Mutating a minibinder against a Treponema nucleotidyltransferase domain protein

The binder covers a surface of strands, loops and helices on a nucleotidyltransferase domain-containing protein from an unclassified Treponema. Exposed hydrophobic side chains lie there among acidic and basic ones, and the 93-residue binder meets them with two helices and a connecting loop. All structures and binding effects described here come from computation, not experiment.

Target sequence: MDTPSLDPVIATLLAELRASLGPAIREVWLFGSRARGDAQDGSDYDLLVVANGEVSDLKRKVQDAEWACMELHNALVSSIVYTEAQWDERKQTPFGWNIQREGKLVA

Starting binder sequence: MSGPYVTIRFRYREGENFDRVRIYVRMRGVSRRTRRRIERRVEKVKKSLLYYSGLIDLEEFREYIERKAEFLAFHLKRNFGVDRVEFDIEEID

The two are predicted to dock like this:
């Protein structure tokens, strides 16, 4: 059984996130078609990044990591970025329930 | 002055089913082969948007569309030789 953490694109994303955010990272979820197992060739990677910090700074650093994935793997990564407080709130929405049900925690 | 140019318009709204988002693409200076490749890539983005359109509230859905649009624009420029990509995102009735 393959896990999402063995995917080279996800490995690159996580390495970049750790380099720029370090211990500020709390959770990283894969969602979308790749988490459901119905991805087609060229499907995007949909990620949710939960981290501590100022939101605009977090989004900038995550965007840099997404660009690294495009450069190294020609892969499209689209991330949603929440602080822990935002994620705690969004866990109680239809979207949060979907991620917790279908998503795969990759960090 | 006149390299390949692509404009992408995203229109979204409250509602159910397949009318939650529409994408309109205009291309100039793009070969027939490249046009078909762009259309296929845009269709994949649309399917992802439709899947989550009923799950993400409308204000956050705009943000999700924006992330997809930004990476689509980058991909078209880097991998399909498109010189300029412009997009806009607008809520409709």
């Amino acid at each position: 059984m393959d896990t999402p953490s063995l995917d080279p694109v996800i490995a690159t994303l996580l390495a970049e996130l750790r380099a720029s955010l370090g211990p500020a990272i709390r959770e990283v979820w894969l969602f979308g078609s790749r988490a459901r197992g119905d991805a087609q060739d060229g499907s995007d990677y949909d990620l949710l990044v939960v981290a501590n910090g100022e939101v605009s700074d977090l989004k900038r650093k995550v965007q840099d990591a997404e660009w690294a994935c495009m450069e190294l793997h020609n892969a499209l990564v689209s991330s949603i970025v929440y602080t822990e407080a935002q994620w705690d709130e969004r866990k109680q929405t239809p979207f949060g329930w979907n991620i917790q049900r279908e998503g795969k925690l990759v960090a | 002055m006149s390299g390949p140019y692509v404009t992408i318009r995203f229109r979204y709204r409250e509602g159910e089913n397949f009318d939650r988002v529409r994408i309109y693409v205009r291309m100039r200076g793009v070969s027939r082969r490249t046009r078909r490749r762009i259309e296929r890539r845009v269709e994949k983005v649309k399917k992802s948007l439709l899947y989550y359109s009923g799950l993400i509230d409308l204000e956050e859905f705009r943000e999700y569309i924006e992330r997809k649009a930004e990476f689509l624009a980058f991909h078209l420029k880097r991998n399909f030789g498109v010189d300029r990509v412009e997009f806009d995102i607008e809520e409709i009735d």

Each mutant is built on and compared with the template, the best design so far. Mutations always refer to binder residues.

We begin with S48→R in the first helix, where serine only grazes target D46. The mutation is predicted to impair binding, and the mutant has no reliable docked position. Arginine might suit that aspartate, but its bulk or repulsion from nearby target R36 may count for more.

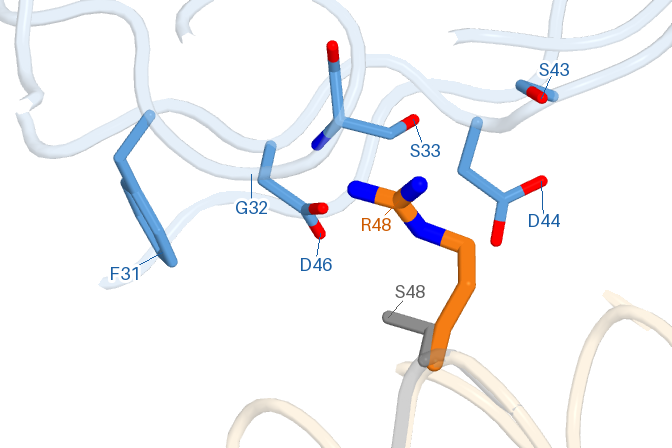
S48→R overlaid on the template's pose near target F31, D44 and D46, with the old side chain gray, the new one orange and target residues blue. Each close-up shows one of several predicted models, with close polar atoms joined by dashes; some don't hold up in repeat predictions, and the text doesn't count them.

F74→P replaces a ring in the second helix that rests against target W67 and M70. Predicted affinity is far lower, and the model cannot place the binder with confidence. Proline lacks the backbone NH that a helix needs, so it probably distorts the helix as well as removing a hydrophobic contact.

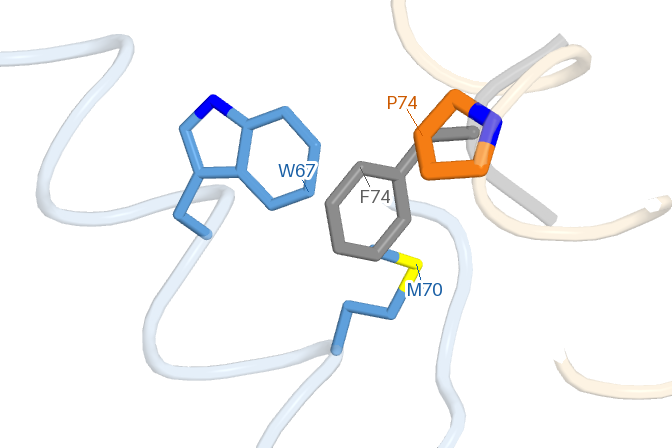
F74→P with target W67 and M70.

E60→D shortens an acid in the second helix that hydrogen-bonds to target Y82 and both packs and forms a salt bridge with target R90. This is predicted to stabilize the complex, and the mutant becomes the template. Aspartate keeps both polar links and now packs against Y82, while binder E63 gains packing on target K59. The shorter side chain may hold the same partners with less flexibility to lose.

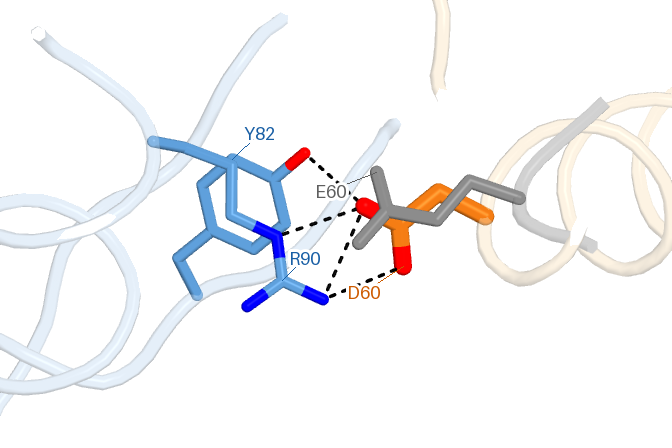
E60→D with target Y82 and R90.

K68→N/N79→Y changes a lysine that pairs with target D44 and D46 and touches target S78, along with an asparagine hydrogen-bonded to target N74. The pair is predicted to destabilize the complex severely, leaving no dependable pose. Losing the positive charge between two aspartates is a plausible cause, though the tyrosine's effect cannot be separated from it.

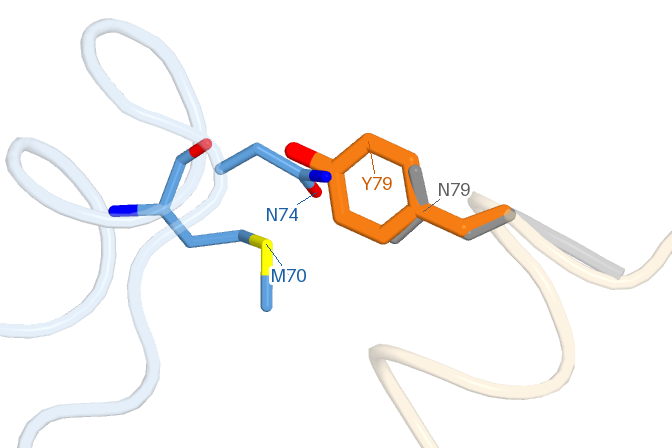
N79→Y overlaid on the template's pose beside target M70 and N74.

In L55→M/F71→V, the leucine ends the first helix, touching target F95 and N98 and sharing a backbone hydrogen bond with F95. The phenylalanine spreads across target E66, W67, M70, L76 and V77. Predicted affinity is much higher, and both mutations enter the template. Methionine keeps the leucine's contacts and adds target P94, while valine covers a smaller patch of target M70, L76 and S78. Removing the large ring may let the second helix sit more comfortably.

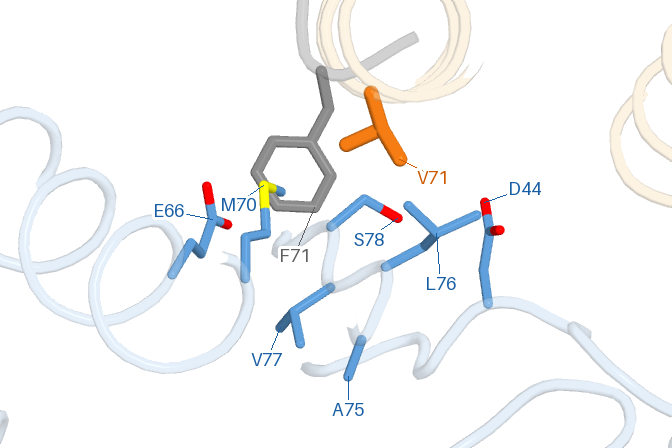
F71→V with target residues including E66, M70, L76, V77 and S78.

M55→L reverses one of those mutations, where methionine lies against target P94, F95 and N98. Predicted affinity is essentially unchanged, and the template keeps methionine. Leucine makes the same contacts, including the backbone hydrogen bond, which points to F71→V as the main source of the preceding gain.

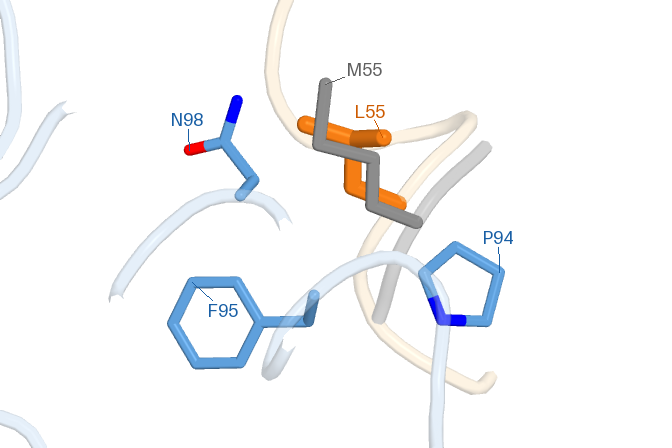
M55→L with target P94, F95 and N98.

H75→M replaces a histidine in the second helix that leans on target L76. It is predicted to impair binding. Methionine touches both L76 and target M70, but binder R78 loses a hydrogen bond to target N74. In this template, the added hydrophobic contact may not repay that disturbance.

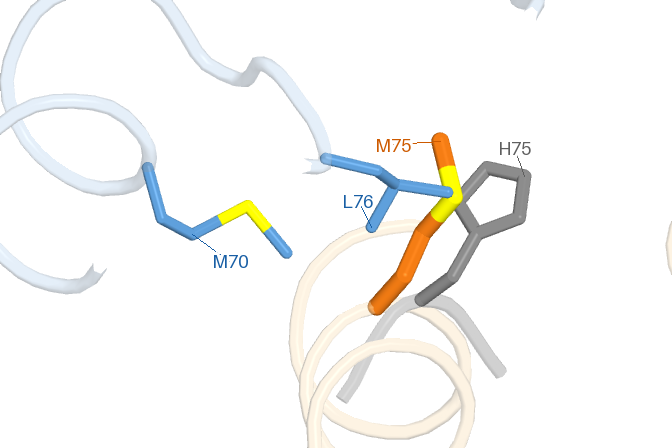
H75→M with target M70 and L76.

S48→E/E63→D alters the serine near target D46 and a glutamate paired with target K59. The modelled complex is about as stable as before, so neither mutation is kept. Aspartate preserves the K59 salt bridge. Binder E48 gains one with target R36 but also approaches target D38 and D46, so attraction and repulsion may cancel.

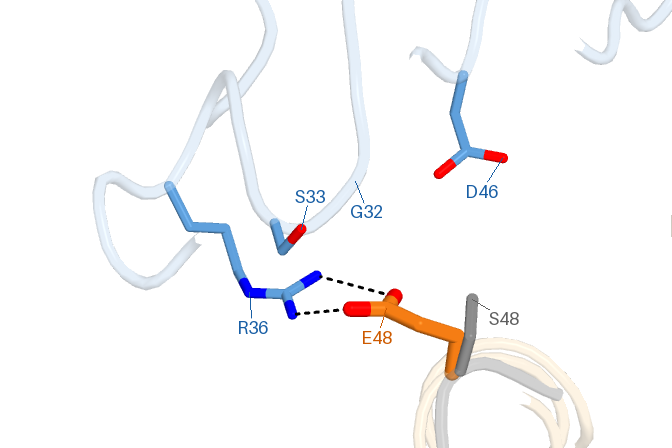
S48→E with target G32, S33, R36 and D46.

D57→I/H75→M/N79→H combines a loop residue that has no lasting target contact with the residues touching target L76 and N74. Predicted affinity is lower. Isoleucine reaches target R90, methionine lies along target N74, A75 and L76, and histidine keeps a hydrogen bond to N74. Other contacts form too, but binder R41 loses its salt bridge to target D44, and binder R78 again loses its bond to N74. These losses may outweigh the gains, though no single mutation can be blamed.

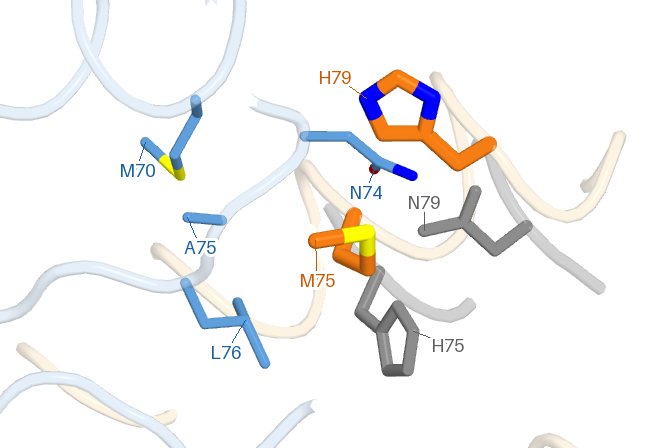
H75→M and N79→H with target M70, N74, A75 and L76.

Next comes K44→E/I56→M/R67→K. The lysine skims target Q40 and D41, the loop isoleucine packs against target F95, and the arginine pairs with target E66. Together the mutations are predicted to improve binding, and all three join the template. Binder E44 remains peripheral, M56 keeps the F95 contact, and K67 retains the salt bridge while adding packing on target S78. Binder R78 now touches target M70, although binder D60 loses its hydrogen bond to target Y82. Closer packing along the second helix may help, but the credit belongs to the set.

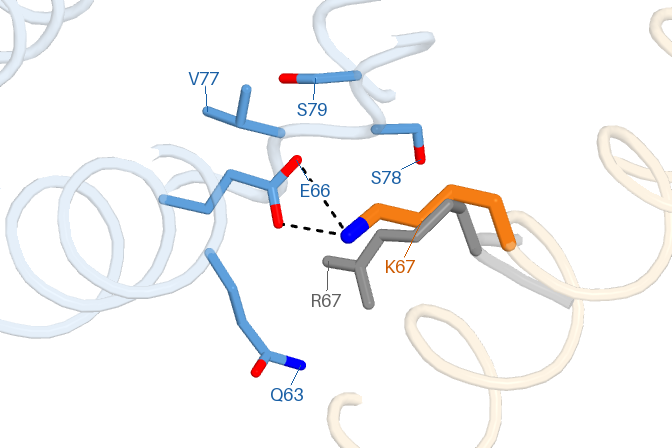
R67→K with target residues including Q63, E66 and S78.

R28→Y changes a residue in the binder's second strand that makes no consistent contact with the target. Predicted binding stays about level, and the mutation is dropped. Tyrosine makes no consistent contact either, as suits a position away from the interface.

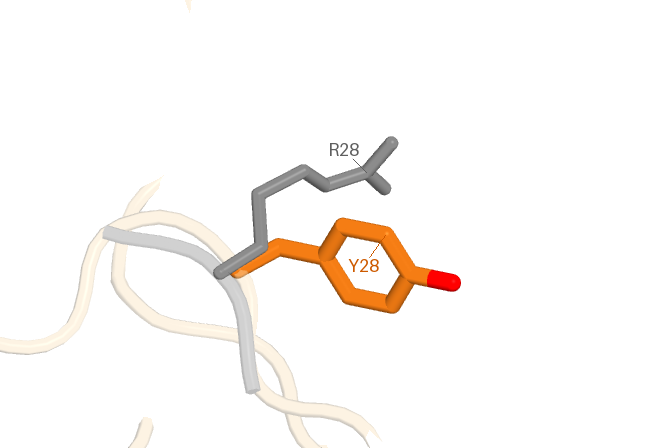
R28→Y, with no target residue near enough to show.

L58→F/Y64→F/N79→H involves a leucine off the interface, a tyrosine that packs on target F31 and I80 and hydrogen-bonds to target D46, and an asparagine now only brushing target N74. The mutant is predicted to destabilize the complex. Binder F58 stays clear of the target, H79 packs on N74, and R78 loses contact with target M70. Binder F64 keeps its packing but has no hydroxyl to offer D46, a likely cost, although it is not tested alone.

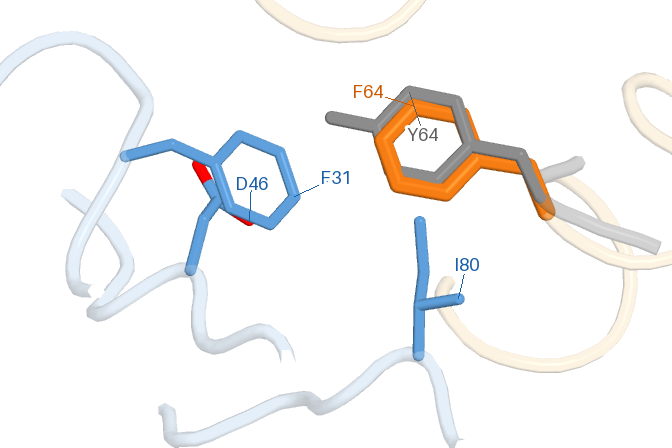
Y64→F with target F31, D46 and I80.

Y64→R/N79→S revisits that tyrosine and asparagine, with the same target partners. There is little change in predicted affinity, and the template stands. Serine makes only glancing contacts. Arginine packs on target F31 and I80, forms a salt bridge with target D46 and hydrogen-bonds to the backbone of target S78. Like tyrosine, it offers a nonpolar stretch with a hydrogen-bonding tip, which may be what this site needs.

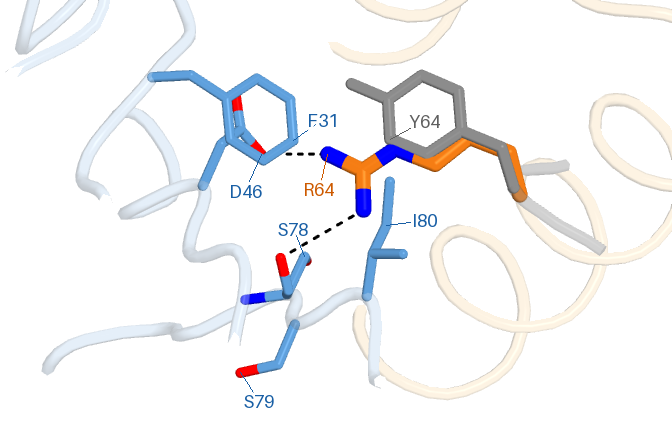
Y64→R with target F31, D46, S78 and I80.

L58→F/H75→M/N79→H changes the noncontacting leucine, the histidine on target L76 and the asparagine near target N74. The predicted effect is roughly neutral, and nothing is carried forward. Binder M75 touches target A75 and L76, while H79 packs on target E71 and N74 and bonds to the backbone of target M70. Binder R41 and E44 gain contacts as R78 loses one. Methionine at 75 thus seems tolerable in this setting, and the tolerance of F58 and H79 adds to the suspicion that Y64→F caused the earlier loss.

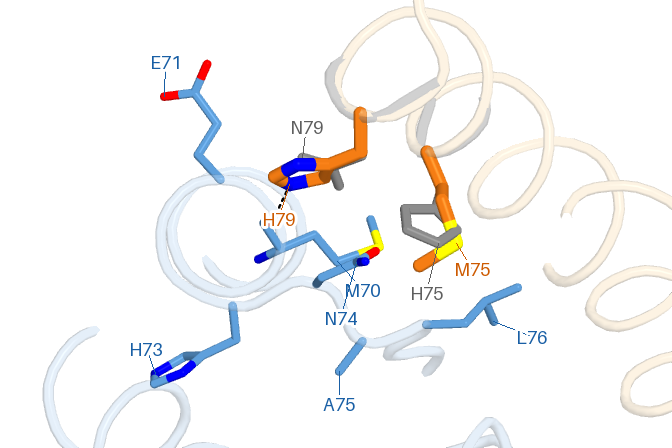
N79→H and H75→M, with the old binder overlaid on the new pose, near target M70, E71, N74 and L76.

S48→E is now tested alone, at a serine with no stable target contact in this template. Predicted affinity hardly moves, so serine stays. Glutamate again pairs with target R36 while approaching target D38 and D46, consistent with offsetting charges.

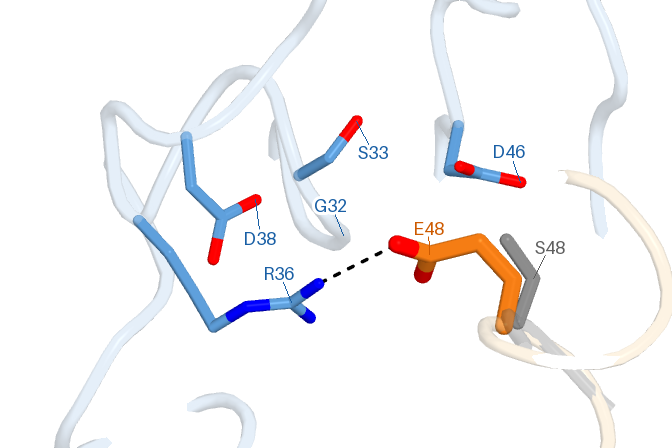
S48→E with target residues including R36, D38 and D46.

V25→A/D57→I/N79→H alters two residues without regular target contacts, in the second strand and the loop, plus the asparagine beside target N74. The complex is predicted to be similarly stable, and the template is unchanged. Alanine stays off the interface, isoleucine grazes target R90, and histidine packs on N74. Small gains and losses elsewhere appear to balance.

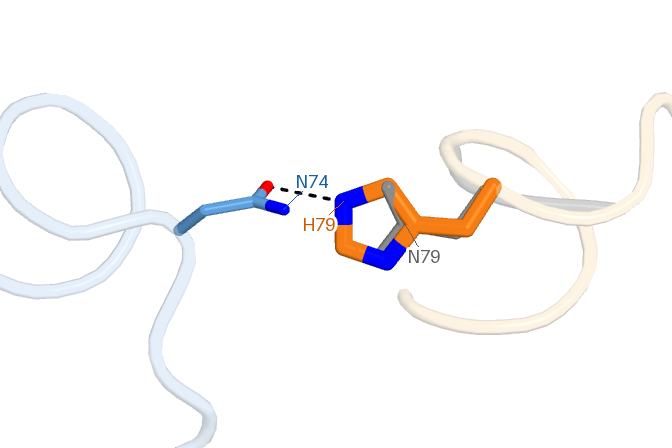
N79→H with target N74.

R41→Y replaces an arginine in the first helix that forms a salt bridge with target D44. It is predicted neither to improve nor to impair binding appreciably, and is not adopted. Tyrosine hydrogen-bonds to D44 and packs on target L76. These and other small gains may offset the loss of this salt bridge and the one between binder E63 and target K59.

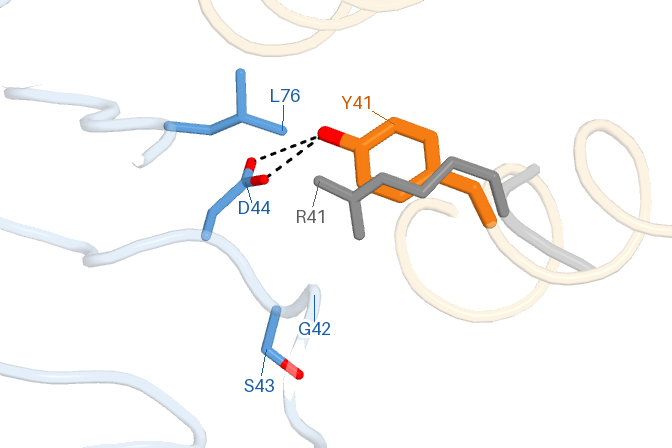
R41→Y with target G42, S43, D44 and L76.

The best design carries K44→E/L55→M/I56→M/E60→D/R67→K/F71→V. Its interface is modelled with confidence, and its predicted affinity is far higher than that of the starting binder.

Final binder sequence: MSGPYVTIRFRYREGENFDRVRIYVRMRGVSRRTRRRIERRVEEVKKSLLYYSGMMDLEDFREYIEKKAEVLAFHLKRNFGVDRVEFDIEEID

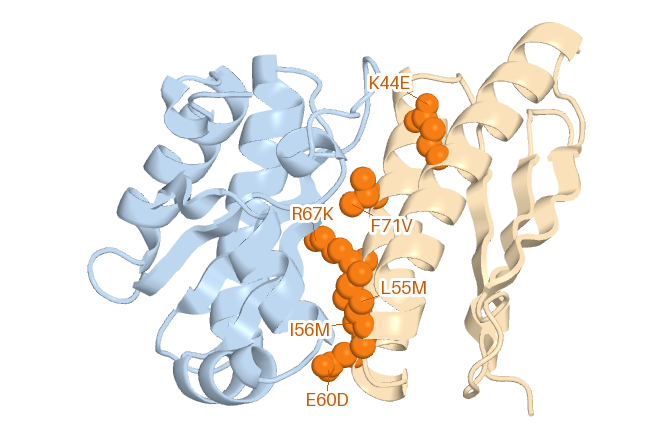
The final complex, with the target pale blue, the binder pale orange and side chains that differ from the start as orange spheres.

Against this target, the predictions favor hydrophobic binder residues at 55 and 56 around target F95, with leucine or methionine serving equally at 55. They favor compact valine at 71 against target L76 and S78, phenylalanine at 74 against target M70, and retaining histidine at 75. Binder Y51 and Y52 contact target R36, with Y52 also covering target F31 and F95, but neither is mutated, so their importance is untested.

For the polar contacts, the predictions favor a short acid at binder position 60 facing target R90, and appear to favor lysine at 68 between target D44 and D46. Position 64 seems to need a side chain that both packs on target F31 and I80 and donates a hydrogen bond to D46, as tyrosine and arginine do. The final design also pairs binder R41, E63, K67 and R78 with target D44, K59, E66 and E71, respectively. The predictions argue against proline at 74, arginine at 48 and a bulky ring at 71 and, less certainly, against removing the charge at 68 or the polar tip at 64.